# Substitutions in a nanobody against a Bacillota glutaredoxin

The target was glutaredoxin from Bacillota: MQFIYYPRCSTCLKALKKLKEQGLDVELRDIVQQTPSQEELLHWIQQNGQGIKPFFNTSGKLYREMNLKEKVKDMSEQEAALLLSQNGMLIKRPILVDDQNIYIGYQKEIYEK

The starting nanobody, numbered sequentially rather than by an antibody scheme, was: EVQLVESGGGLVQAGGSLRLFCAASGFTFSPYYDSWLRQAPGKRREWVALIFSDGITVYADSVKDRFTISRDNAKNTVSLQMNSLKPEDTAIYFCARIELPEGGDDDDGWFYWGQGTQVTVSS

Predicted structure:
Amino acid sequence: MQFIYYPRCSTCLKALKKLKEQGLDVELRDIVQQTPSQEELLHWIQQNGQGIKPFFNTSGKLYREMNLKEKVKDMSEQEAALLLSQNGMLIKRPILVDDQNIYIGYQKEIYEK
Amino acid sequence: EVQLVESGGGLVQAGGSLRLFCAASGFTFSPYYDSWLRQAPGKRREWVALIFSDGITVYADSVKDRFTISRDNAKNTVSLQMNSLKPEDTAIYFCARIELPEGGDDDDGWFYWGQGTQVTVSS
């Protein structure tokens, strides 16, 4: 099970601490230093099955500066996966993922059991 | 500001042990955590271990049960005990401190790095 996060993100560190308090061991992955590939992101978008928007950090500065709110409406899964793979700060975090499941963002049902 | 200096690196044979030290200087007002990372030649830097200010620890799967991170708050030091060393543990090891923003600003935490210490594990 991988935990993909940004080290300077307090929400990510809250999530990680909650996982550790539950006794769950996770493989850590820095979303900027080890940004998910286009292939990984495309797979996760398809596995999650709720379109591309949940994968974007919509509250982030870069999302606003690139005017992505309108562009995402017409973006394909392949285009989104490529764009996200090129800039880890655009990706919604944290991400908790294994072979069976993907959890995007902070979800109380997952982290606060 | 905060300065971090690593020490304790060296050459060791496979199966051996080594203890790394990280001396922190400067004062930290904000919540933080400390970590060890490593970078092998031609590879990306990877997380090895974390320790939160309250003592909770997290380890990468590749070092679990072989490495132990600890902190001495009185000396403002973080250490990494490395046992059962393997050639694939050969890397430059970095100590890092991550200060989290007050008021929960998730994107603007402050990151301090040491210069690193070389660990070489011979077969």

Every structure and binding outcome described here came from computation, and none was measured in an experiment.

Design 1. With I98→A in the nanobody's CDR3 loop, computed binding went down. I98 had rested against the target's R8, and the alanine variant could not be placed reliably on the target. A lone methyl group was probably too short to support the long arginine side chain. The starting nanobody remained the parent sequence.

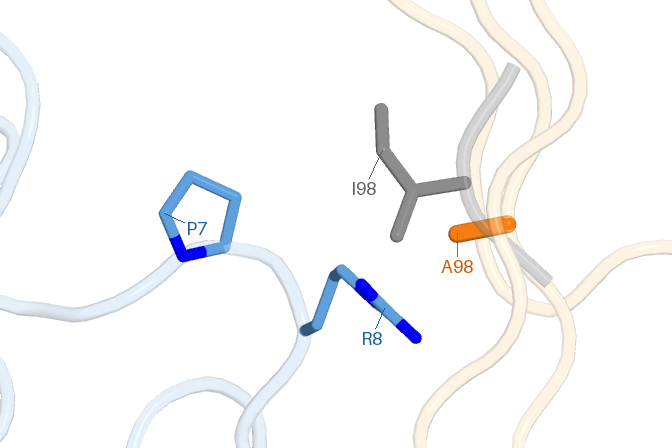
I98→A near target P7 and R8, with the old side chain in gray, the new one in orange and target residues in blue. The close-ups each come from a single predicted structure, whose polar contacts are dashed; the text goes by what most predictions agree on, which may be fewer bonds.

Design 2. The CDR1 substitution Y33→I was expected to hurt and was dropped. Y33 had formed a hydrogen bond to the backbone of target P7 while lying against target L13. No dependable binding mode emerged with isoleucine, which is hydrophobic but lacks tyrosine's reach and hydroxyl group, and so presumably could not do both jobs.

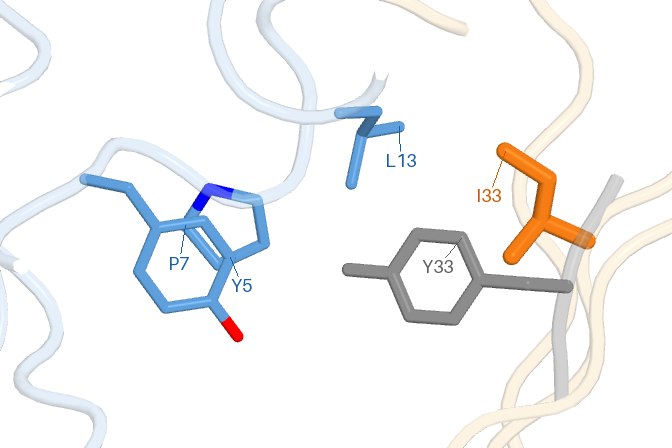
Y33→I beside target Y5, P7 and L13.

Design 3. S53→T and T57→A in CDR2 came together with W110→E in CDR3, and computed binding went up. Both before and after, position 53 had no consistent target contact, position 57 grazed target K20, and position 110 grazed target R8. Elsewhere, the backbone of binder P101 gained a hydrogen bond to target S10. These contacts did not single out any one substitution. All three entered the parent sequence.

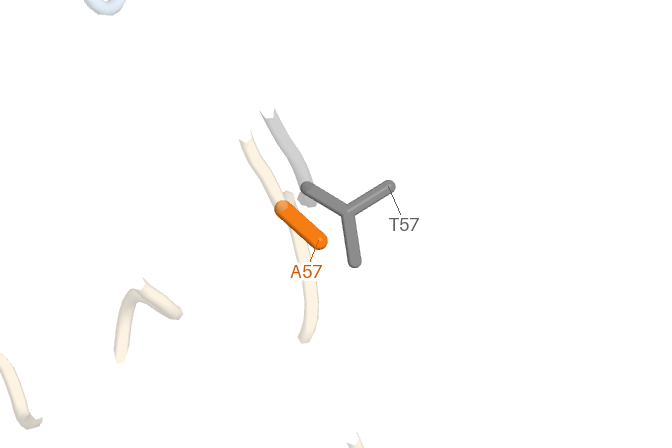
T57→A, with no target residue close enough to draw.

Design 4. I56→L in CDR2 left computed binding about the same. Leucine lay against target K17 and K20 just as isoleucine had, suggesting that either isomer suited the hydrocarbon stems of these lysines. Binder D105 gained a salt bridge to target K92 and binder D108 met target Y6, without a net benefit. The parent sequence kept I56.

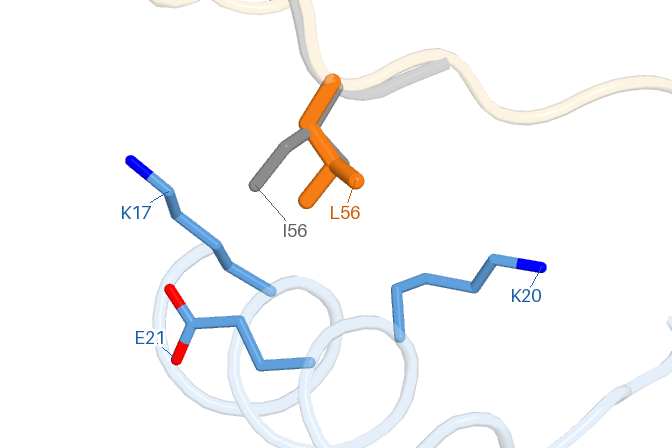
I56→L alongside target K17, K20 and E21.

Design 5. Combining D105→P, D107→M and G109→P in CDR3 sent computed binding sharply down. In the parent sequence, the backbones of D105 and G109 had hydrogen-bonded to target R93 and R8, respectively, and D107 had touched target M89. The variant gave no trustworthy complex and was discarded. Proline restricts the backbone and removes its amide hydrogen, so the loop may have lost its binding shape, although the methionine could also have contributed.

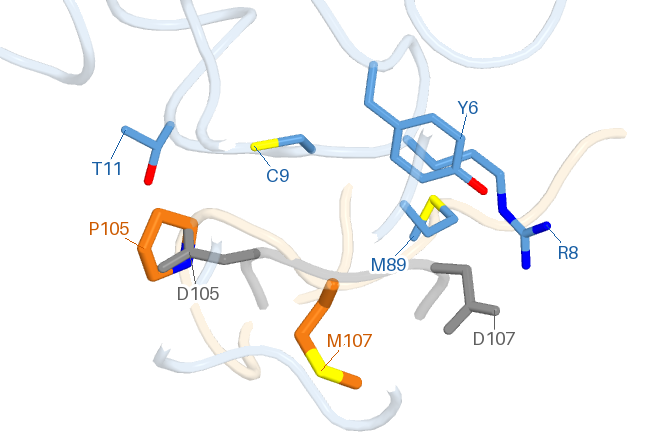
D105→P and D107→M laid onto the parent's pose, near target Y6, R8, C9, T11 and M89.

Design 6. Y33→I, now made in the updated parent sequence, was expected to hurt badly. The tyrosine had still been linking the backbone of target P7 with the side chain of target L13, and without it the nanobody again had no reliable placement. The substitutions from design 3 had apparently not made it dispensable, and Y33 stayed.

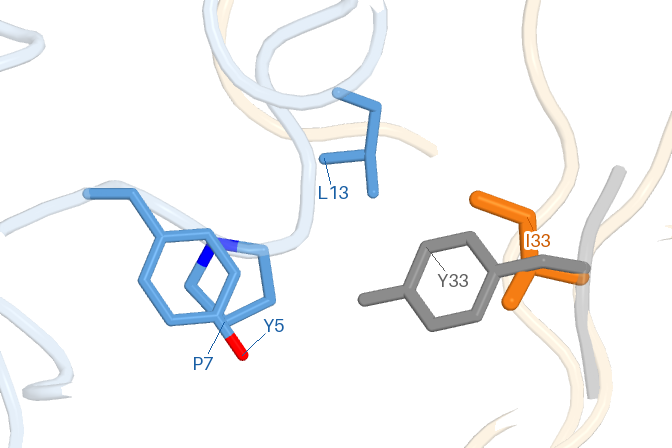
Y33→I superimposed on the parent's pose, with target Y5, P7 and L13.

Design 7. When D54→Y in CDR2 joined L100→N and G109→E in CDR3, computed binding went far down. D54 had formed a salt bridge with target K17, L100 had nestled against target R8 and L13, and the G109 backbone had hydrogen-bonded to that same arginine. No convincing complex remained. The lost charge, the lost hydrophobic surface or the added bulk at the glycine could each have been responsible, and none of the substitutions was kept.

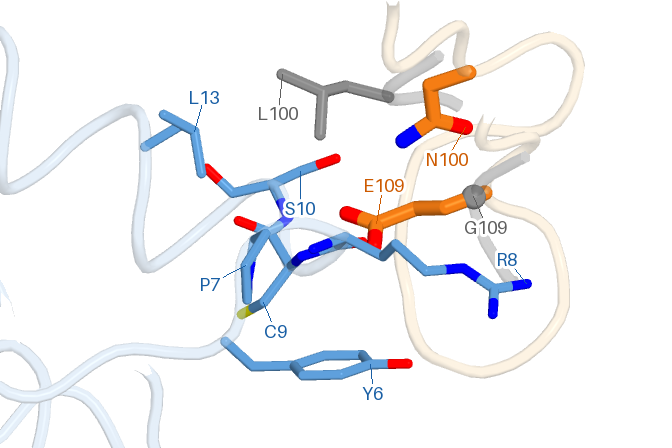
L100→N and G109→E laid onto the parent's pose, among target Y6, P7, R8, C9, S10 and L13.

Design 8. Together, T53→I in CDR2 and D106→G and D107→K in CDR3 were expected to hurt. Position 53 still had no lasting contact. D106 had engaged target R93 through a salt bridge and the target K61 backbone through a hydrogen bond, while D107 had met target M89. Their replacements instead made backbone hydrogen bonds to target S10, and binder P101 lost its own bond to that serine. Removing two negative charges and adding a positive one may have steered the loop away from R93. The parent sequence stood.

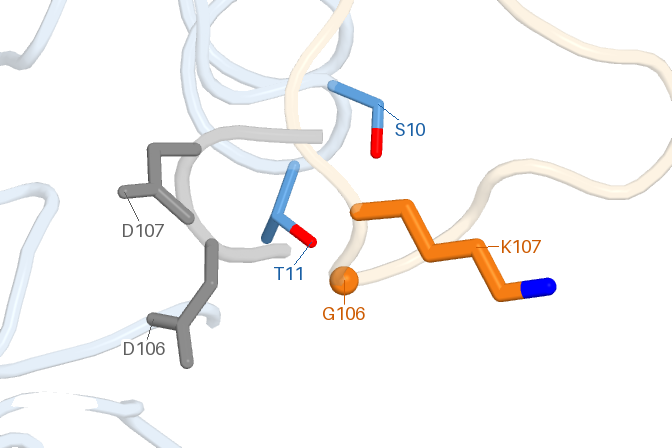
D106→G and D107→K near target S10 and T11, with the old binder laid onto the new pose.

Design 9. S30→R in CDR1 made no appreciable difference to computed binding and was not adopted. Neither side chain held a contact with the target, which probably explained the tolerance. Elsewhere, binder R44 lost a hydrogen bond to the backbone of target Q33, and binder D54 came near the like-charged target E21.

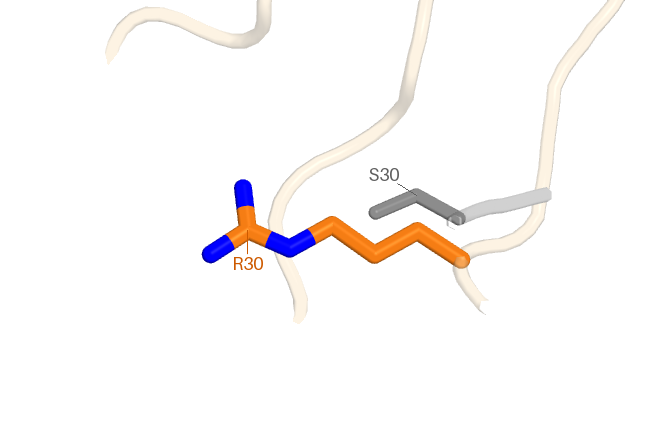
S30→R, with no target residue within drawing range.

Design 10. I98→A was made in the current parent sequence, and computed binding went down steeply. As in design 1, isoleucine had leaned on target R8 and alanine yielded no credible complex. Seeing this in both backgrounds suggested that the position needed more hydrophobic bulk than alanine offered. The substitution was set aside.

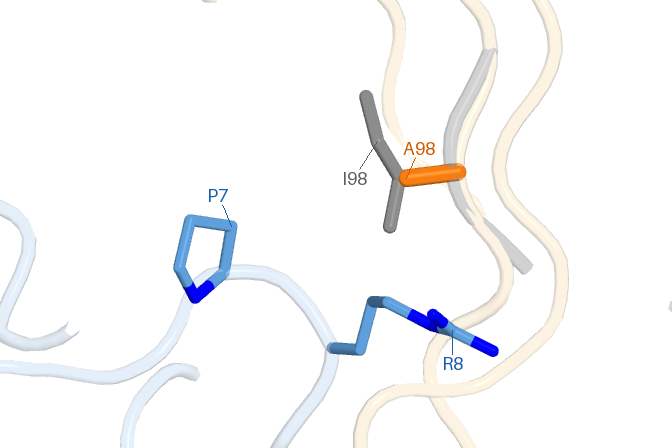
I98→A placed on the parent's pose, next to target P7 and R8.

Design 11. The combination of I56→V in CDR2 with D106→T and G109→Y in CDR3 was expected to hurt severely. I56 had contacted target K17 and K20, D106 had bonded to target K61 and R93, and the G109 backbone had bonded to target R8. The variant's placement was too uncertain to read new contacts from. Crowding by the tyrosine was plausible, but could not be separated from the shorter valine or the lost charge. Nothing was carried forward.

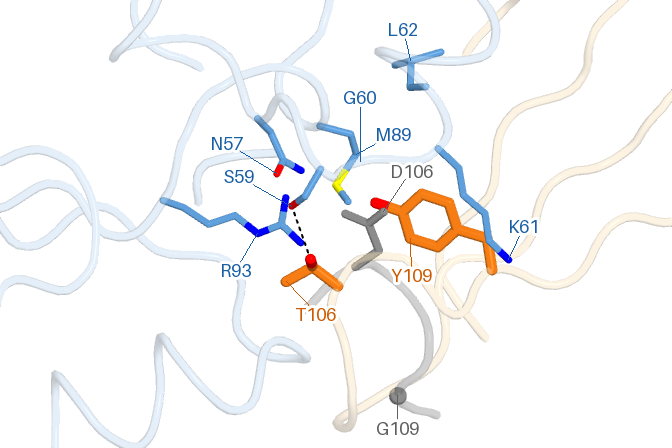
D106→T and G109→Y with target N57, S59, G60, K61, L62, M89 and R93.

Design 12. After I98→V in CDR3, computed binding went up. Valine only brushed target P7 and R8, whereas isoleucine had sat firmly against R8. Meanwhile, binder L100 gained contact with target S10, and binder G109 gained a backbone-to-backbone hydrogen bond with target R8. Trimming one carbon may have let the loop settle closer while preserving the branched support that alanine lacked. V98 joined the parent sequence.

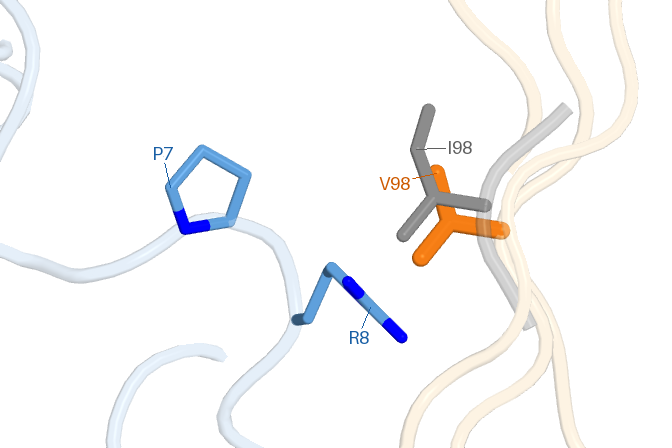
I98→V beside target P7 and R8.

Design 13. L100→V in CDR3 brought computed binding down. Leucine had spanned target R8, S10 and L13, but valine reached only the latter two. Binder G109 also lost its bond to the R8 backbone, binder L50 lost touch with target L16, and the salt bridge to target R93 passed from binder D107 to D106. Leucine's extra reach seemed to matter, and L100 was retained.

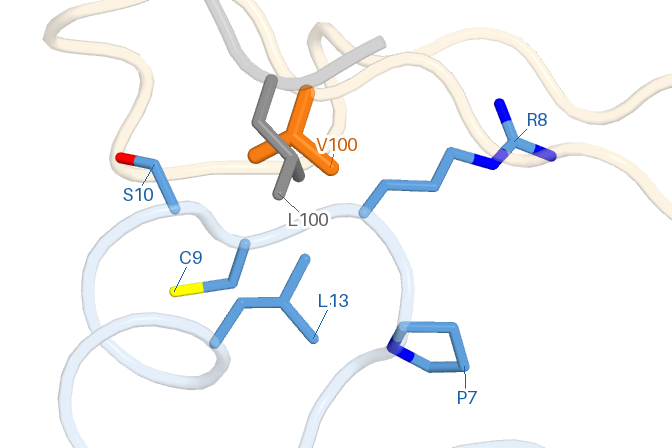
L100→V among target P7, R8, C9, S10 and L13.

Design 14. A57→T, which restored the original CDR2 residue, was expected to hurt. Either side chain only skimmed target K20. With threonine, binder D106 gained a hydrogen bond to the target K61 backbone, while binder L50 and F111 lost contact with target L16 and P7, respectively. This reversal isolated one part of design 3 and supported a benefit from alanine, perhaps through an indirect effect on how the nanobody sat. A57 stayed.

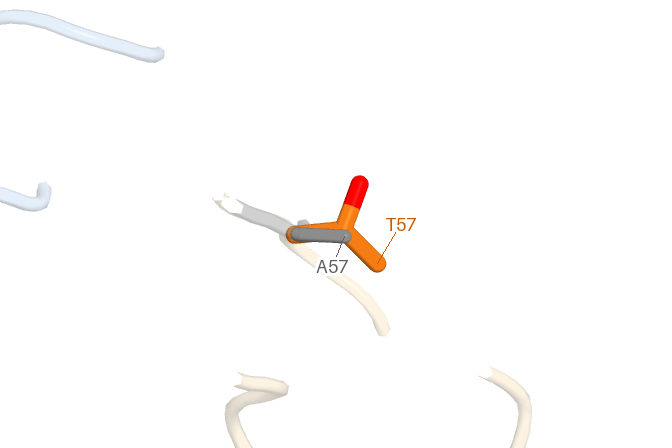
A57→T, with no target residue near enough to show.

Design 15. With G109→E alone in CDR3, computed binding went down sharply. The glycine backbone had been hydrogen-bonded to target R8, including its main chain, and the glutamate variant had no reliable binding mode. An acid beside an arginine might look attractive, but this close approach probably depended on glycine's small size or flexibility. That also fitted the designs containing proline or tyrosine here. G109 was kept.

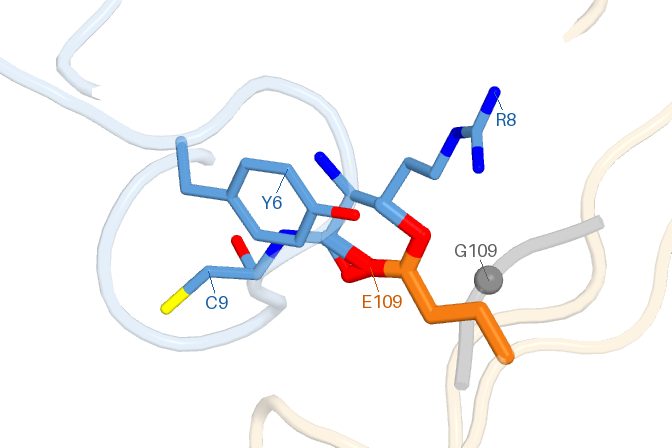
G109→E next to target Y6, R8 and C9.

Design 16. On its own, D54→Y in CDR2 was expected to hurt greatly. Aspartate had paired with target K17 despite lying near the negative target E21, and with tyrosine no dependable complex was predicted. The salt bridge may have outweighed that repulsion, or the ring may have been too large. The parent sequence retained D54.

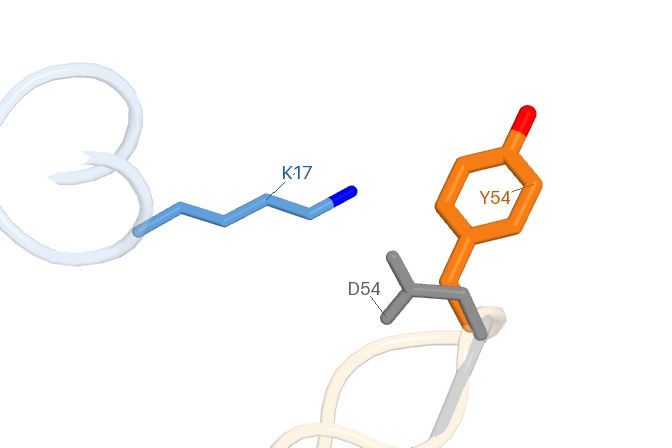
D54→Y laid onto the parent's pose, beside target K17.

Design 17. D107→L in CDR3 left computed binding essentially level. Aspartate had touched target M89 and formed a salt bridge with target R93, while leucine merely grazed target R8. Binder D105 gained a hydrogen bond to target T11, and binder L50 and F111 parted from target L16 and P7. This acidic stretch appeared able to trade partners at little cost. The parent sequence was unchanged.

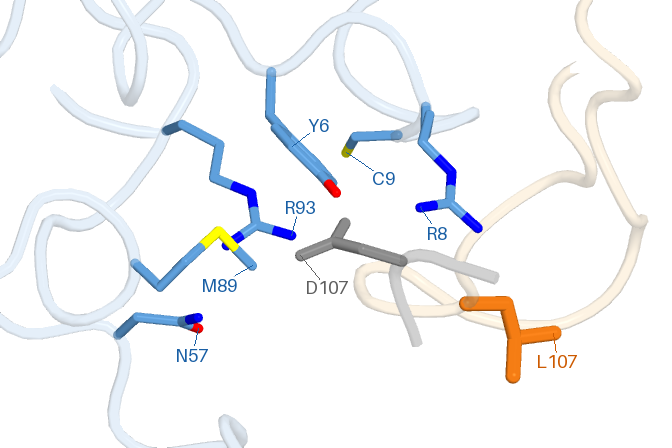
D107→L with target Y6, R8, C9, N57, M89 and R93.

Design 18. P31→N in CDR1 was expected to help, and it was carried forward. Neither residue made a persistent target contact, and the only other change was that binder F111 lost touch with target P7, so the contacts did not explain the gain.

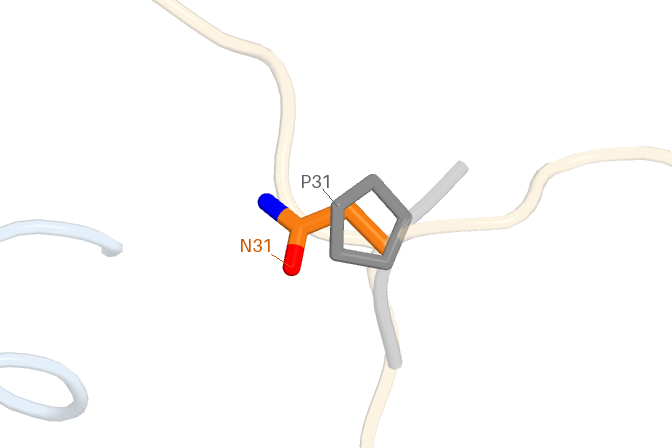
P31→N, with no target residue close enough to appear.

Design 18 was the best overall, carrying P31→N, S53→T, T57→A, I98→V and W110→E. Its computed binding was far above that of the starting nanobody, and its interface was predicted with moderate confidence.

Its sequence was: EVQLVESGGGLVQAGGSLRLFCAASGFTFSNYYDSWLRQAPGKRREWVALIFTDGIAVYADSVKDRFTISRDNAKNTVSLQMNSLKPEDTAIYFCARVELPEGGDDDDGEFYWGQGTQVTVSS

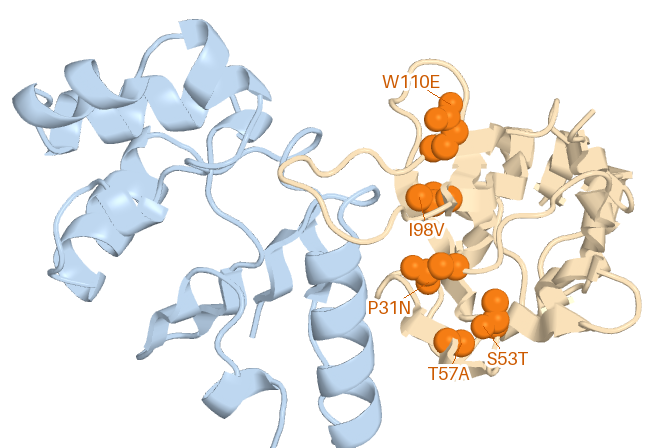
The whole final complex, with the target in pale blue, the binder in pale orange and side chains that differ from the start as orange spheres.

The predictions favored a binder that fitted closely around target P7, R8, S10 and L13. On the nanobody, that meant tyrosine at 33 for a hydrogen bond plus hydrophobic contact, leucine at 100 for reach, and glycine at 109 for a close backbone approach. At 98, valine was preferred to isoleucine, and both to alanine.

Along the target helix bearing K17 and K20, the predictions favored aspartate at binder position 54 and accepted either isoleucine or leucine at 56. Binder W47, F52, V58 and F111 supplied further hydrophobic contacts across the interface but were never varied. Alanine at 57 and asparagine at 31 were expected to help despite little or no direct contact.

The substitutions to avoid, by these predictions, were Y33→I, D54→Y, I98→A, L100→V and G109→E. Losing the charge at binder position 107 alone was tolerated, but computed binding went down in every design that changed several CDR3 residues at once.